# A nanobody against polyhydroxyalkanoic acid synthase

Target, polyhydroxyalkanoic acid synthase (possibly a single domain of it): MSSIDIRHDHSRTPAQARAAIEDAARKLTDRYGIASHWEGDTLRIARAGVDGAINLLPQQVQVTAELGFLLSAMQPMVESEIRRLLAEKLA

Starting nanobody, numbered sequentially along the chain: QVQLQESGGGLVQAGGSLRLSCAASGRTSGIIFMGWFRQAPGKEREFVAAVVVEDGYSYNADSVKGRFTISRDNAKNTVSLQMNSLKPEDTAVYYCAALRFDRAAGEFYLYWGQGTQVTVSS

Predicted starting complex, target first:
């Protein structure tokens, strides 16, 4: 079991931040078929072995993920990729 | 059902180089990351390097930055690890790994190769 908790500050409006996250989610669905859904200001991806959430906060996006035992080896790479994508989308 | 086949391991003197290759076959659509881990005797398996399949962006563990380079051959579903300036501490079994999302099952799967031994002598 491994946990990711990344906070990325930004200066975008709430609407701009949400649109950036929706665009990223749409690309994951188009490219890989990975589905997600909104619960208020939280975008969720939940599968066996993965419990991911992206929380929209006033001037910050928080990404959390719980990786089950069989996927935990990937934590360093998943965390690095999340940080890269947040920097790109919310620069 | 992804099969990963490593090659290129062997014995090399410190300061030398090796190039590992890993070919993926089977149901390779949906592979998100491919990369390398290693496990030395008595130690836990540790991340070495990986590439994002879609765009080729790569990540390296701090312990190998500047010495190891991962690259992907799109035509062959192959990743290679160029290992330069090898140290005895790099001695380990090197495993290829692939993270795949199966859109029909809606699930993530992590696949491992059988491993290839790299031995770096003083």

Nothing here was measured in an experiment; the structures and all effects on binding are computed predictions.

## The CDR loops and the target's arginines

The first design combined Y57E in CDR2 with R103I in CDR3, and the model found it far less likely to bind than the start. Y57 had rested against the target's R84, while R103 had lain over the target's G33 and hydrogen-bonded to the backbone of D30 and R31. Glutamate lacks the ring and isoleucine the donor groups, but the complex could not be placed reliably, so neither swap could be singled out.

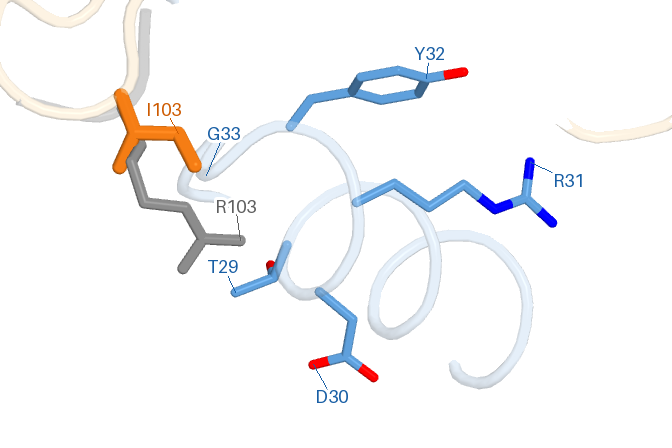
R103I beside target residues T29 to G33, with the old side chain gray, the new one orange and the target blue, as in all the close-ups. Here and below, any dashes link polar atoms that lie close in one sampled model; the text follows the consensus of the predictions, so the two can differ.

I31L in CDR1 together with G106E in CDR3 was more likely to bind, by the model, and became the running best. Either residue at position 31 only grazed the target's Y32. G106 had made a backbone hydrogen bond to the target's R47, which E106 merely brushed, and the binder's E107 lost its bond to the target's A48 backbone. An acid near an arginine is plausible chemistry, but these contacts did not explain the gain.

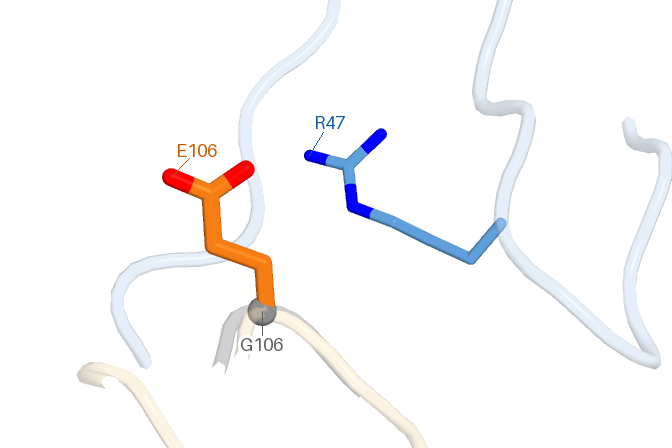
G106E next to the target's R47.

## CDR1 and CDR2 along the target's helices

With I32L and F33Y, both in CDR1, predicted binding became far less likely. I32 had leaned on the target's Y32, and F33 on M74, M77 and E81 of a target helix. No trustworthy pose emerged. A hydroxyl may be unwelcome among those methionines, although the altered branching at position 32 could also have mattered.

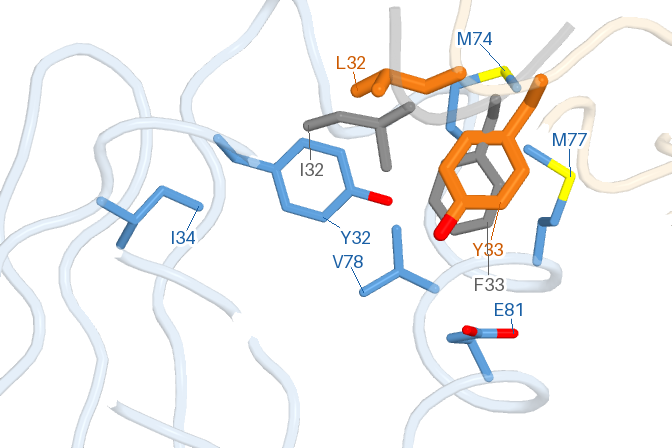
F33Y and I32L with the target's Y32, I34, M74, M77, V78 and E81.

Y57W alone left the nanobody less likely to bind in the model. Tryptophan lay against the target's R84 just as tyrosine had, and the binder's E54 gained a salt bridge to the target's R31. Nothing in those contacts accounted for the decline.

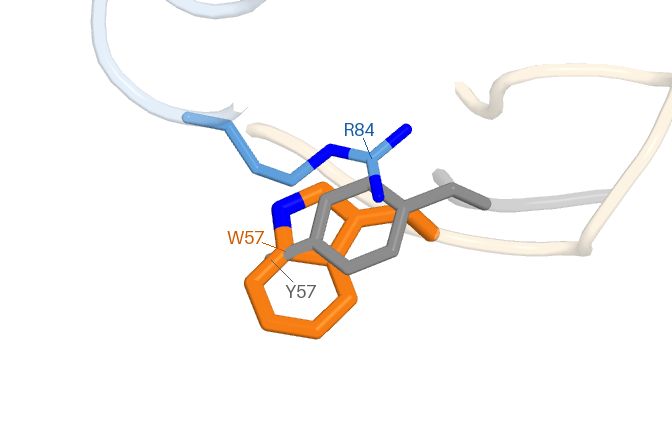
Y57W against the target's R84.

Pairing Y57W with L31D also lowered the modelled likelihood of binding. W57 again covered the target's R84, and aspartate at position 31 hardly reached the target's Y32, much like leucine. Since Y57W had done similarly alone, there was little to attribute to the aspartate.

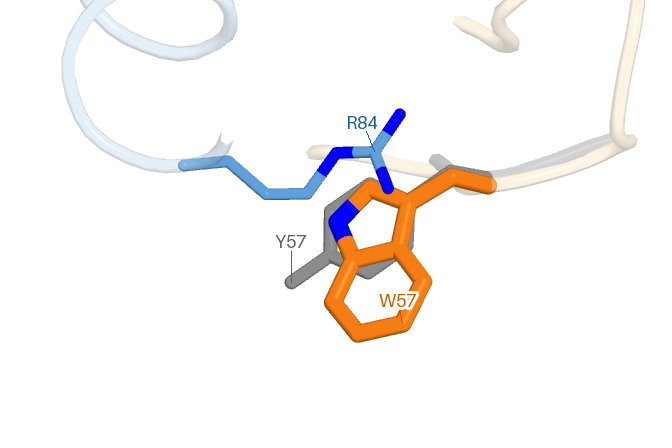
Y57W, from the design with L31D, beside the target's R84.

Next came F33Q, which the model judged far less likely to bind. The phenyl ring had sat on the target's M74, M77 and E81, and with glutamine there was no dependable pose. This single swap suggested that the methionine-rich surface needed a large nonpolar partner, which a flexible amide could not supply.

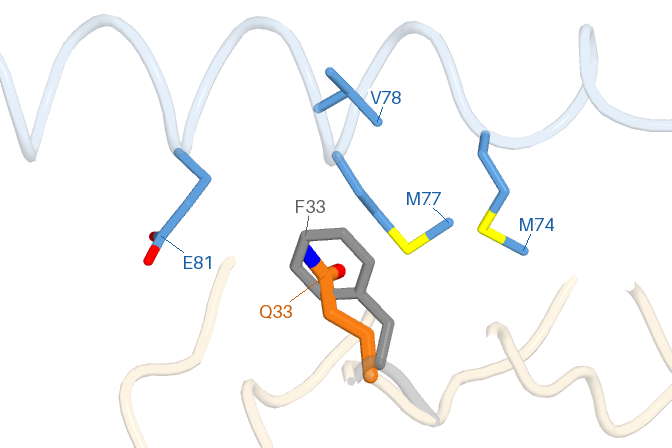
F33Q laid onto the earlier design's pose, with the target's M74, M77, V78 and E81.

E54Y with Y57W raised the predicted likelihood of binding, and both swaps passed into the running best. Y54 packed against the target's R31, as glutamate had, and W57 against R84, while the binder's R103 lost its hydrogen bond to the R31 backbone. Because Y57W alone had been a setback, the gain pointed to E54Y, at least alongside tryptophan. A ring probably offered the arginine a broader surface to lie on.

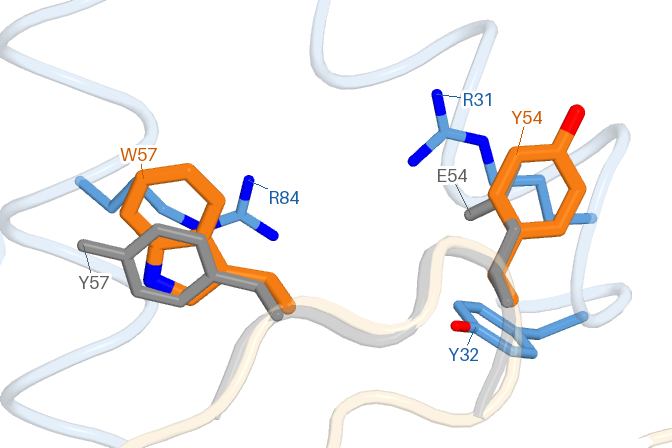
E54Y and Y57W with the target's R31, Y32 and R84.

## CDR3 and the base of CDR2

A design carrying R103V and F108H in CDR3 came out of the model far less likely to bind. R103 had covered the target's G33, whereas valine held no consistent contact. F108 had nestled among the target's I34, R47, V50 and L71; histidine instead touched A48 and hydrogen-bonded to the Y32 backbone. The nanobody shifted, and its F33, F101 and L110 lost contact with the target's E81, I34 and L71, respectively. A polar ring may have suited that greasy patch poorly, though the swaps were not separated.

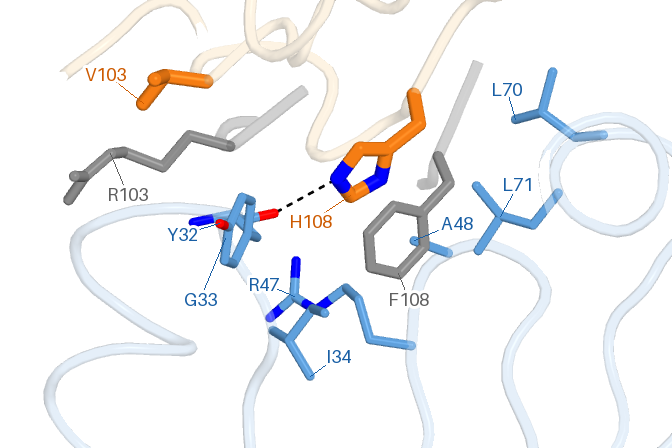
F108H and R103V with the target's Y32, G33, I34, R47, A48, L70 and L71.

After R103S, modelled binding was about as likely as before, and the running best kept its arginine. Serine still sat against the target's G33, so neither the length nor the charge of R103 seemed essential.

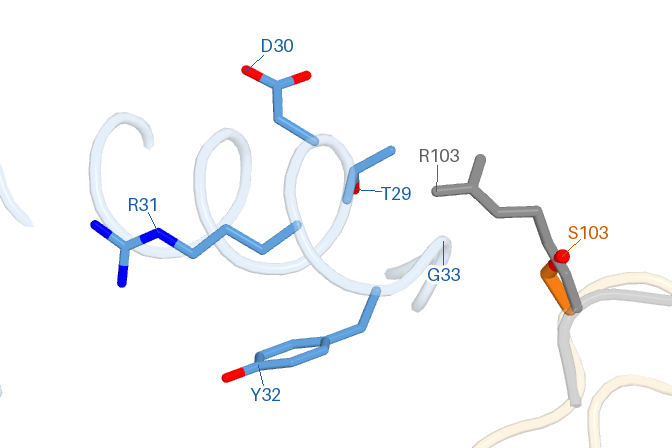
R103S beside the target's T29, D30, R31, Y32 and G33.

Y59F, at the base of CDR2, made binding more likely by the model and was carried forward. Tyrosine had packed on the target's M77 and S80 and hydrogen-bonded to E81, R84 and the S80 backbone. Phenylalanine kept the packing and gave up those bonds. Perhaps they had not repaid the cost of stripping water from the hydroxyl; the contacts alone would not have suggested a gain.

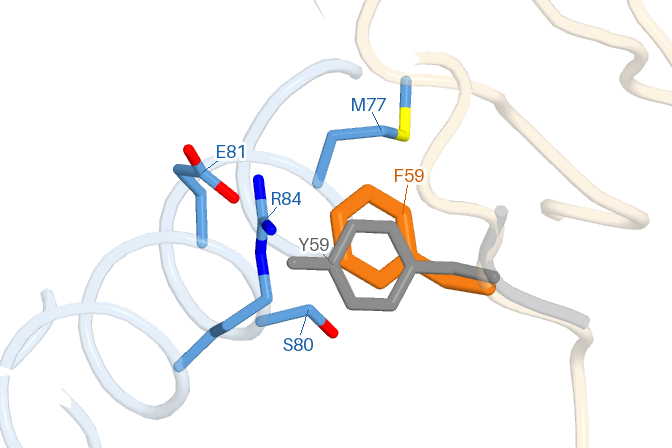
Y59F with the target's M77, S80, E81 and R84.

The model rated R103H with E107Y less likely to bind. In the current running best, R103 bonded to the target's R31 backbone and lay along Y32 and G33; histidine touched only G33, bonding to its backbone. Y107 settled onto the target's A48, which glutamate had scarcely reached. That added contact brought no net benefit, and which swap cost more was unclear.

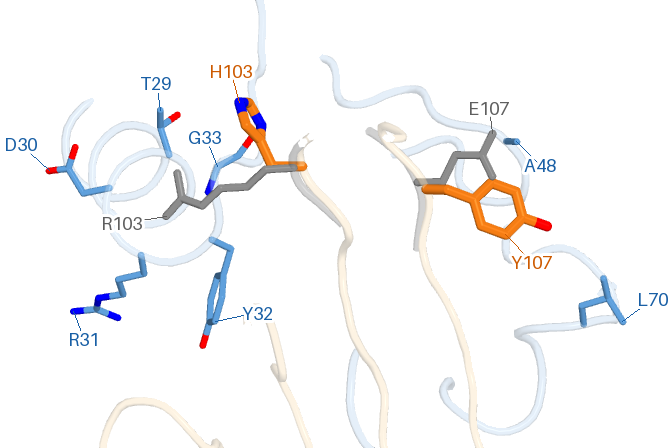
R103H and E107Y with target residues T29 to G33, A48 and L70.

Restoring tyrosine with F59Y while adding F101W in CDR3 made predicted binding far less likely. Y59 regained its hydrogen bonds to the target's S80, E81 and R84 but left M77. F101 had fitted against the target's G33, I34 and R47; tryptophan kept the last two and moved from G33 to Y32, bonding to its backbone. The binder's F33 and F108 lost the target's V78 and R47, respectively. The reversal presumably contributed, and the larger ring may have crowded its neighbours.

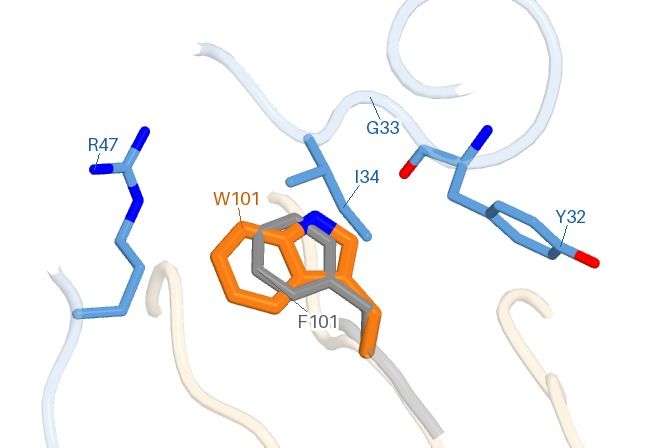
F101W with the target's Y32, G33, I34 and R47.

## The methionine face and its flanks

F33P combined with Y54L was far less likely to bind, according to the model. F33 had been lying on the target's M77, V78 and E81, and Y54 on R31. With both rings gone, the nanobody found no convincing placement. Proline could also have distorted CDR1, but the individual effects were unresolved.

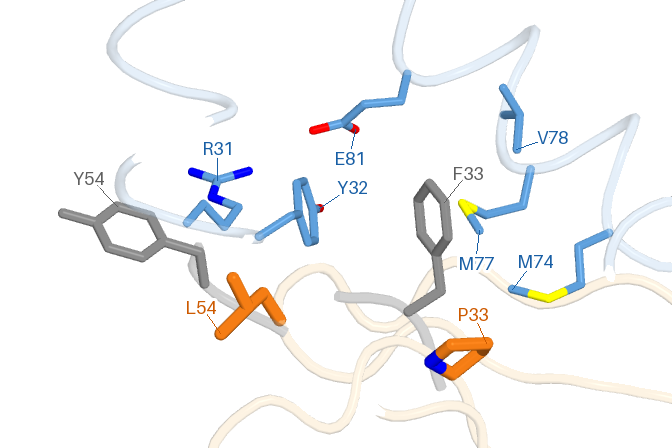
F33P and Y54L with the target's R31, Y32, M74, M77, V78 and E81.

For F33L with E106G, the computed likelihood of binding fell steeply. Leucine kept the target's M77 but no longer reached V78 or E81, hinting that nonpolar character alone was insufficient. Meanwhile, E106 had by now formed a salt bridge with the target's R47, and glycine traded it for a backbone hydrogen bond. Either loss could have mattered.

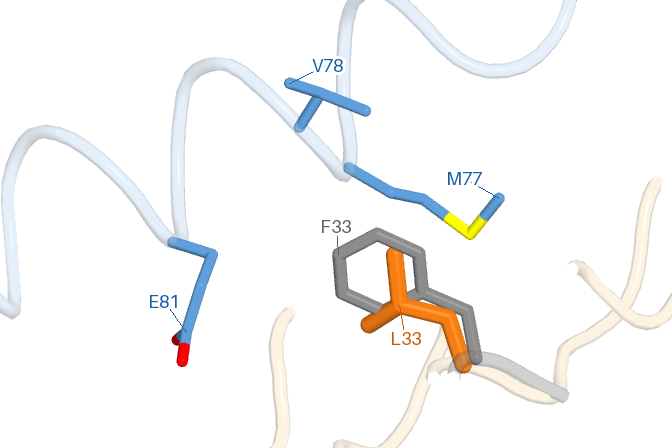
F33L with the target's M77, V78 and E81.

R103L and L110Y, both in CDR3, gave a design the model considered far less likely to bind. L103 retained the target's G33 but lost Y32 and the bond to R31. Y110 kept leucine's contacts with the target's L71 and M74 and added packing and a backbone hydrogen bond at L70. The target's M74 lost the binder's L99 and met its framework W112 instead. As serine had been tolerated at 103, excess bulk at 110 was a reasonable but unproven suspect.

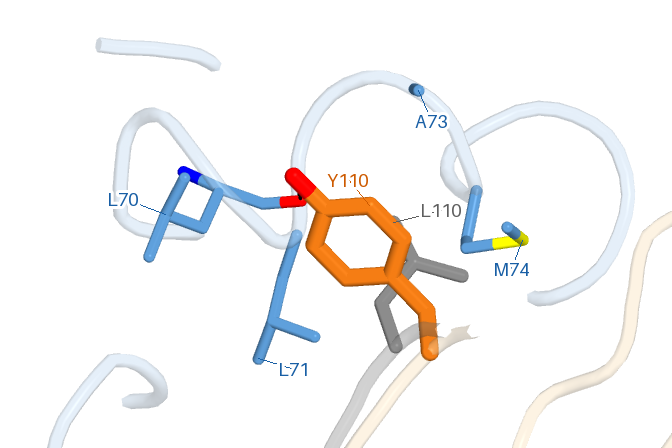
L110Y with the target's L70, L71, A73 and M74.

The single reversal Y54E made binding far less likely in the model. Glutamate formed a salt bridge with the target's R31 where the ring had packed, yet the binder's F33, F37 and F101 lost the target's V78, A73 and G33, respectively. New contacts from its F101 to the target's Y32 and its R103 to D30 did not compensate. This supported the earlier inference that R31 was better served by a ring than by an opposite charge.

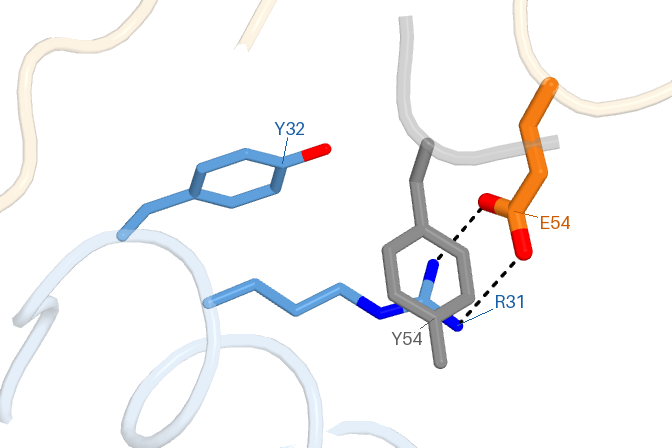
Y54E beside the target's R31 and Y32.

By the model, F59L was less likely to bind. Leucine stayed on the target's M77 but exchanged S80 for P76. The binder's F37 lost the target's M77, its L110 lost L71, and the salt bridge from E106 to R47 broke, although R103 gained a bond to the target's D30 backbone. A flat ring apparently seated the nanobody better than a branched chain did.

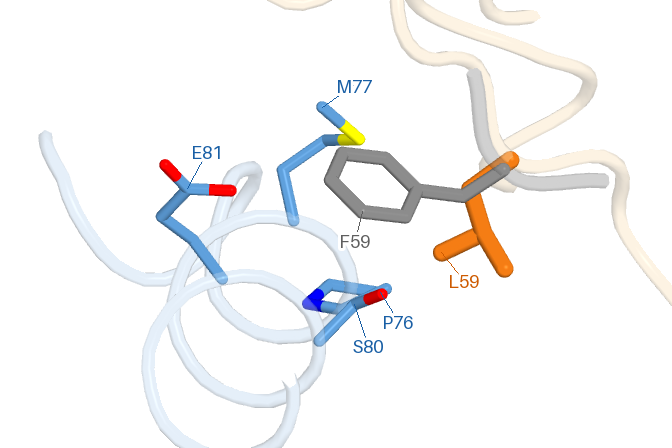
F59L with the target's P76, M77, S80 and E81.

F101H likewise reduced the predicted chance of binding. Histidine kept the target's I34, left G33, and hydrogen-bonded to R47 and the Y32 backbone, while the binder's E106 went from a salt bridge with R47 to simple packing. The new polar contacts seemed a poor substitute for the phenyl ring's fit.

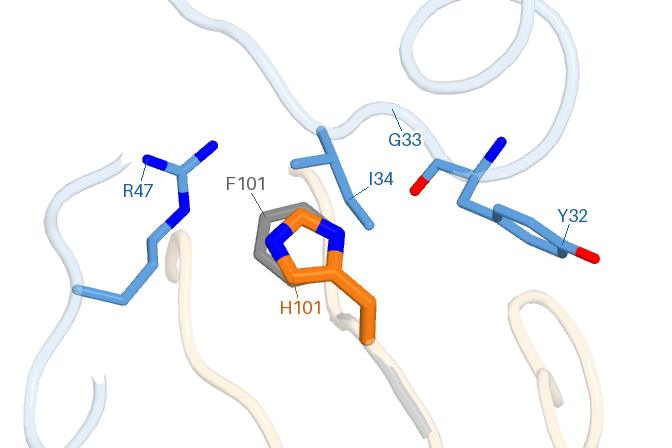
F101H with the target's Y32, G33, I34 and R47.

## What this target wants

The best design overall carried I31L, E54Y, Y57W, Y59F and G106E. It had a confidently modelled interface and was predicted to be far more likely to bind than the start.

Its sequence: QVQLQESGGGLVQAGGSLRLSCAASGRTSGLIFMGWFRQAPGKEREFVAAVVVYDGWSFNADSVKGRFTISRDNAKNTVSLQMNSLKPEDTAVYYCAALRFDRAAEEFYLYWGQGTQVTVSS

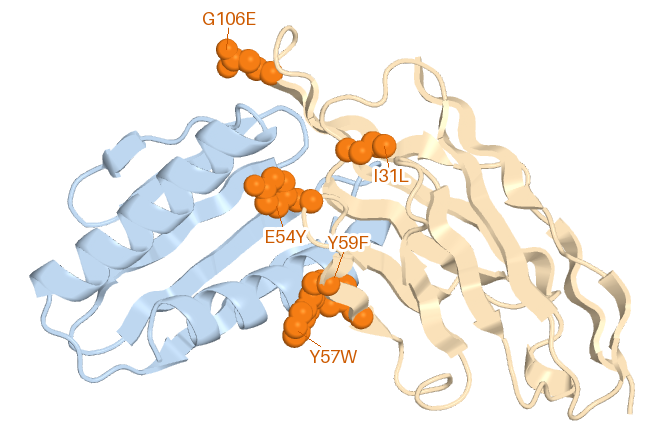
The whole final complex, with the target pale blue, the binder pale orange and the side chains that differ from the start as orange spheres.

The predictions favored broad nonpolar cover of the target helix bearing M74 and M77. The binder's F33 and F59 lay there, supported by A50, L99, L110 and the framework's F37, F47 and W112. Phenylalanine did best at both 33 and 59. On the neighbouring patch around the target's I34 and R47, the model preferred designs that kept F101 and F108, though only position 101 was changed alone.

At the target's arginines, the predictions favored tyrosine at binder position 54 over a salt bridge to R31. R84 met D55 and an aromatic at 57, with no evidence that tryptophan beat tyrosine, and R47 paired with E106, whose benefit was never isolated. Position 103 accepted serine as well as arginine.

What the predictions discouraged was replacing the central phenylalanines with polar, smaller or bulkier side chains, and giving up close packing for extra hydrogen bonds or salt bridges.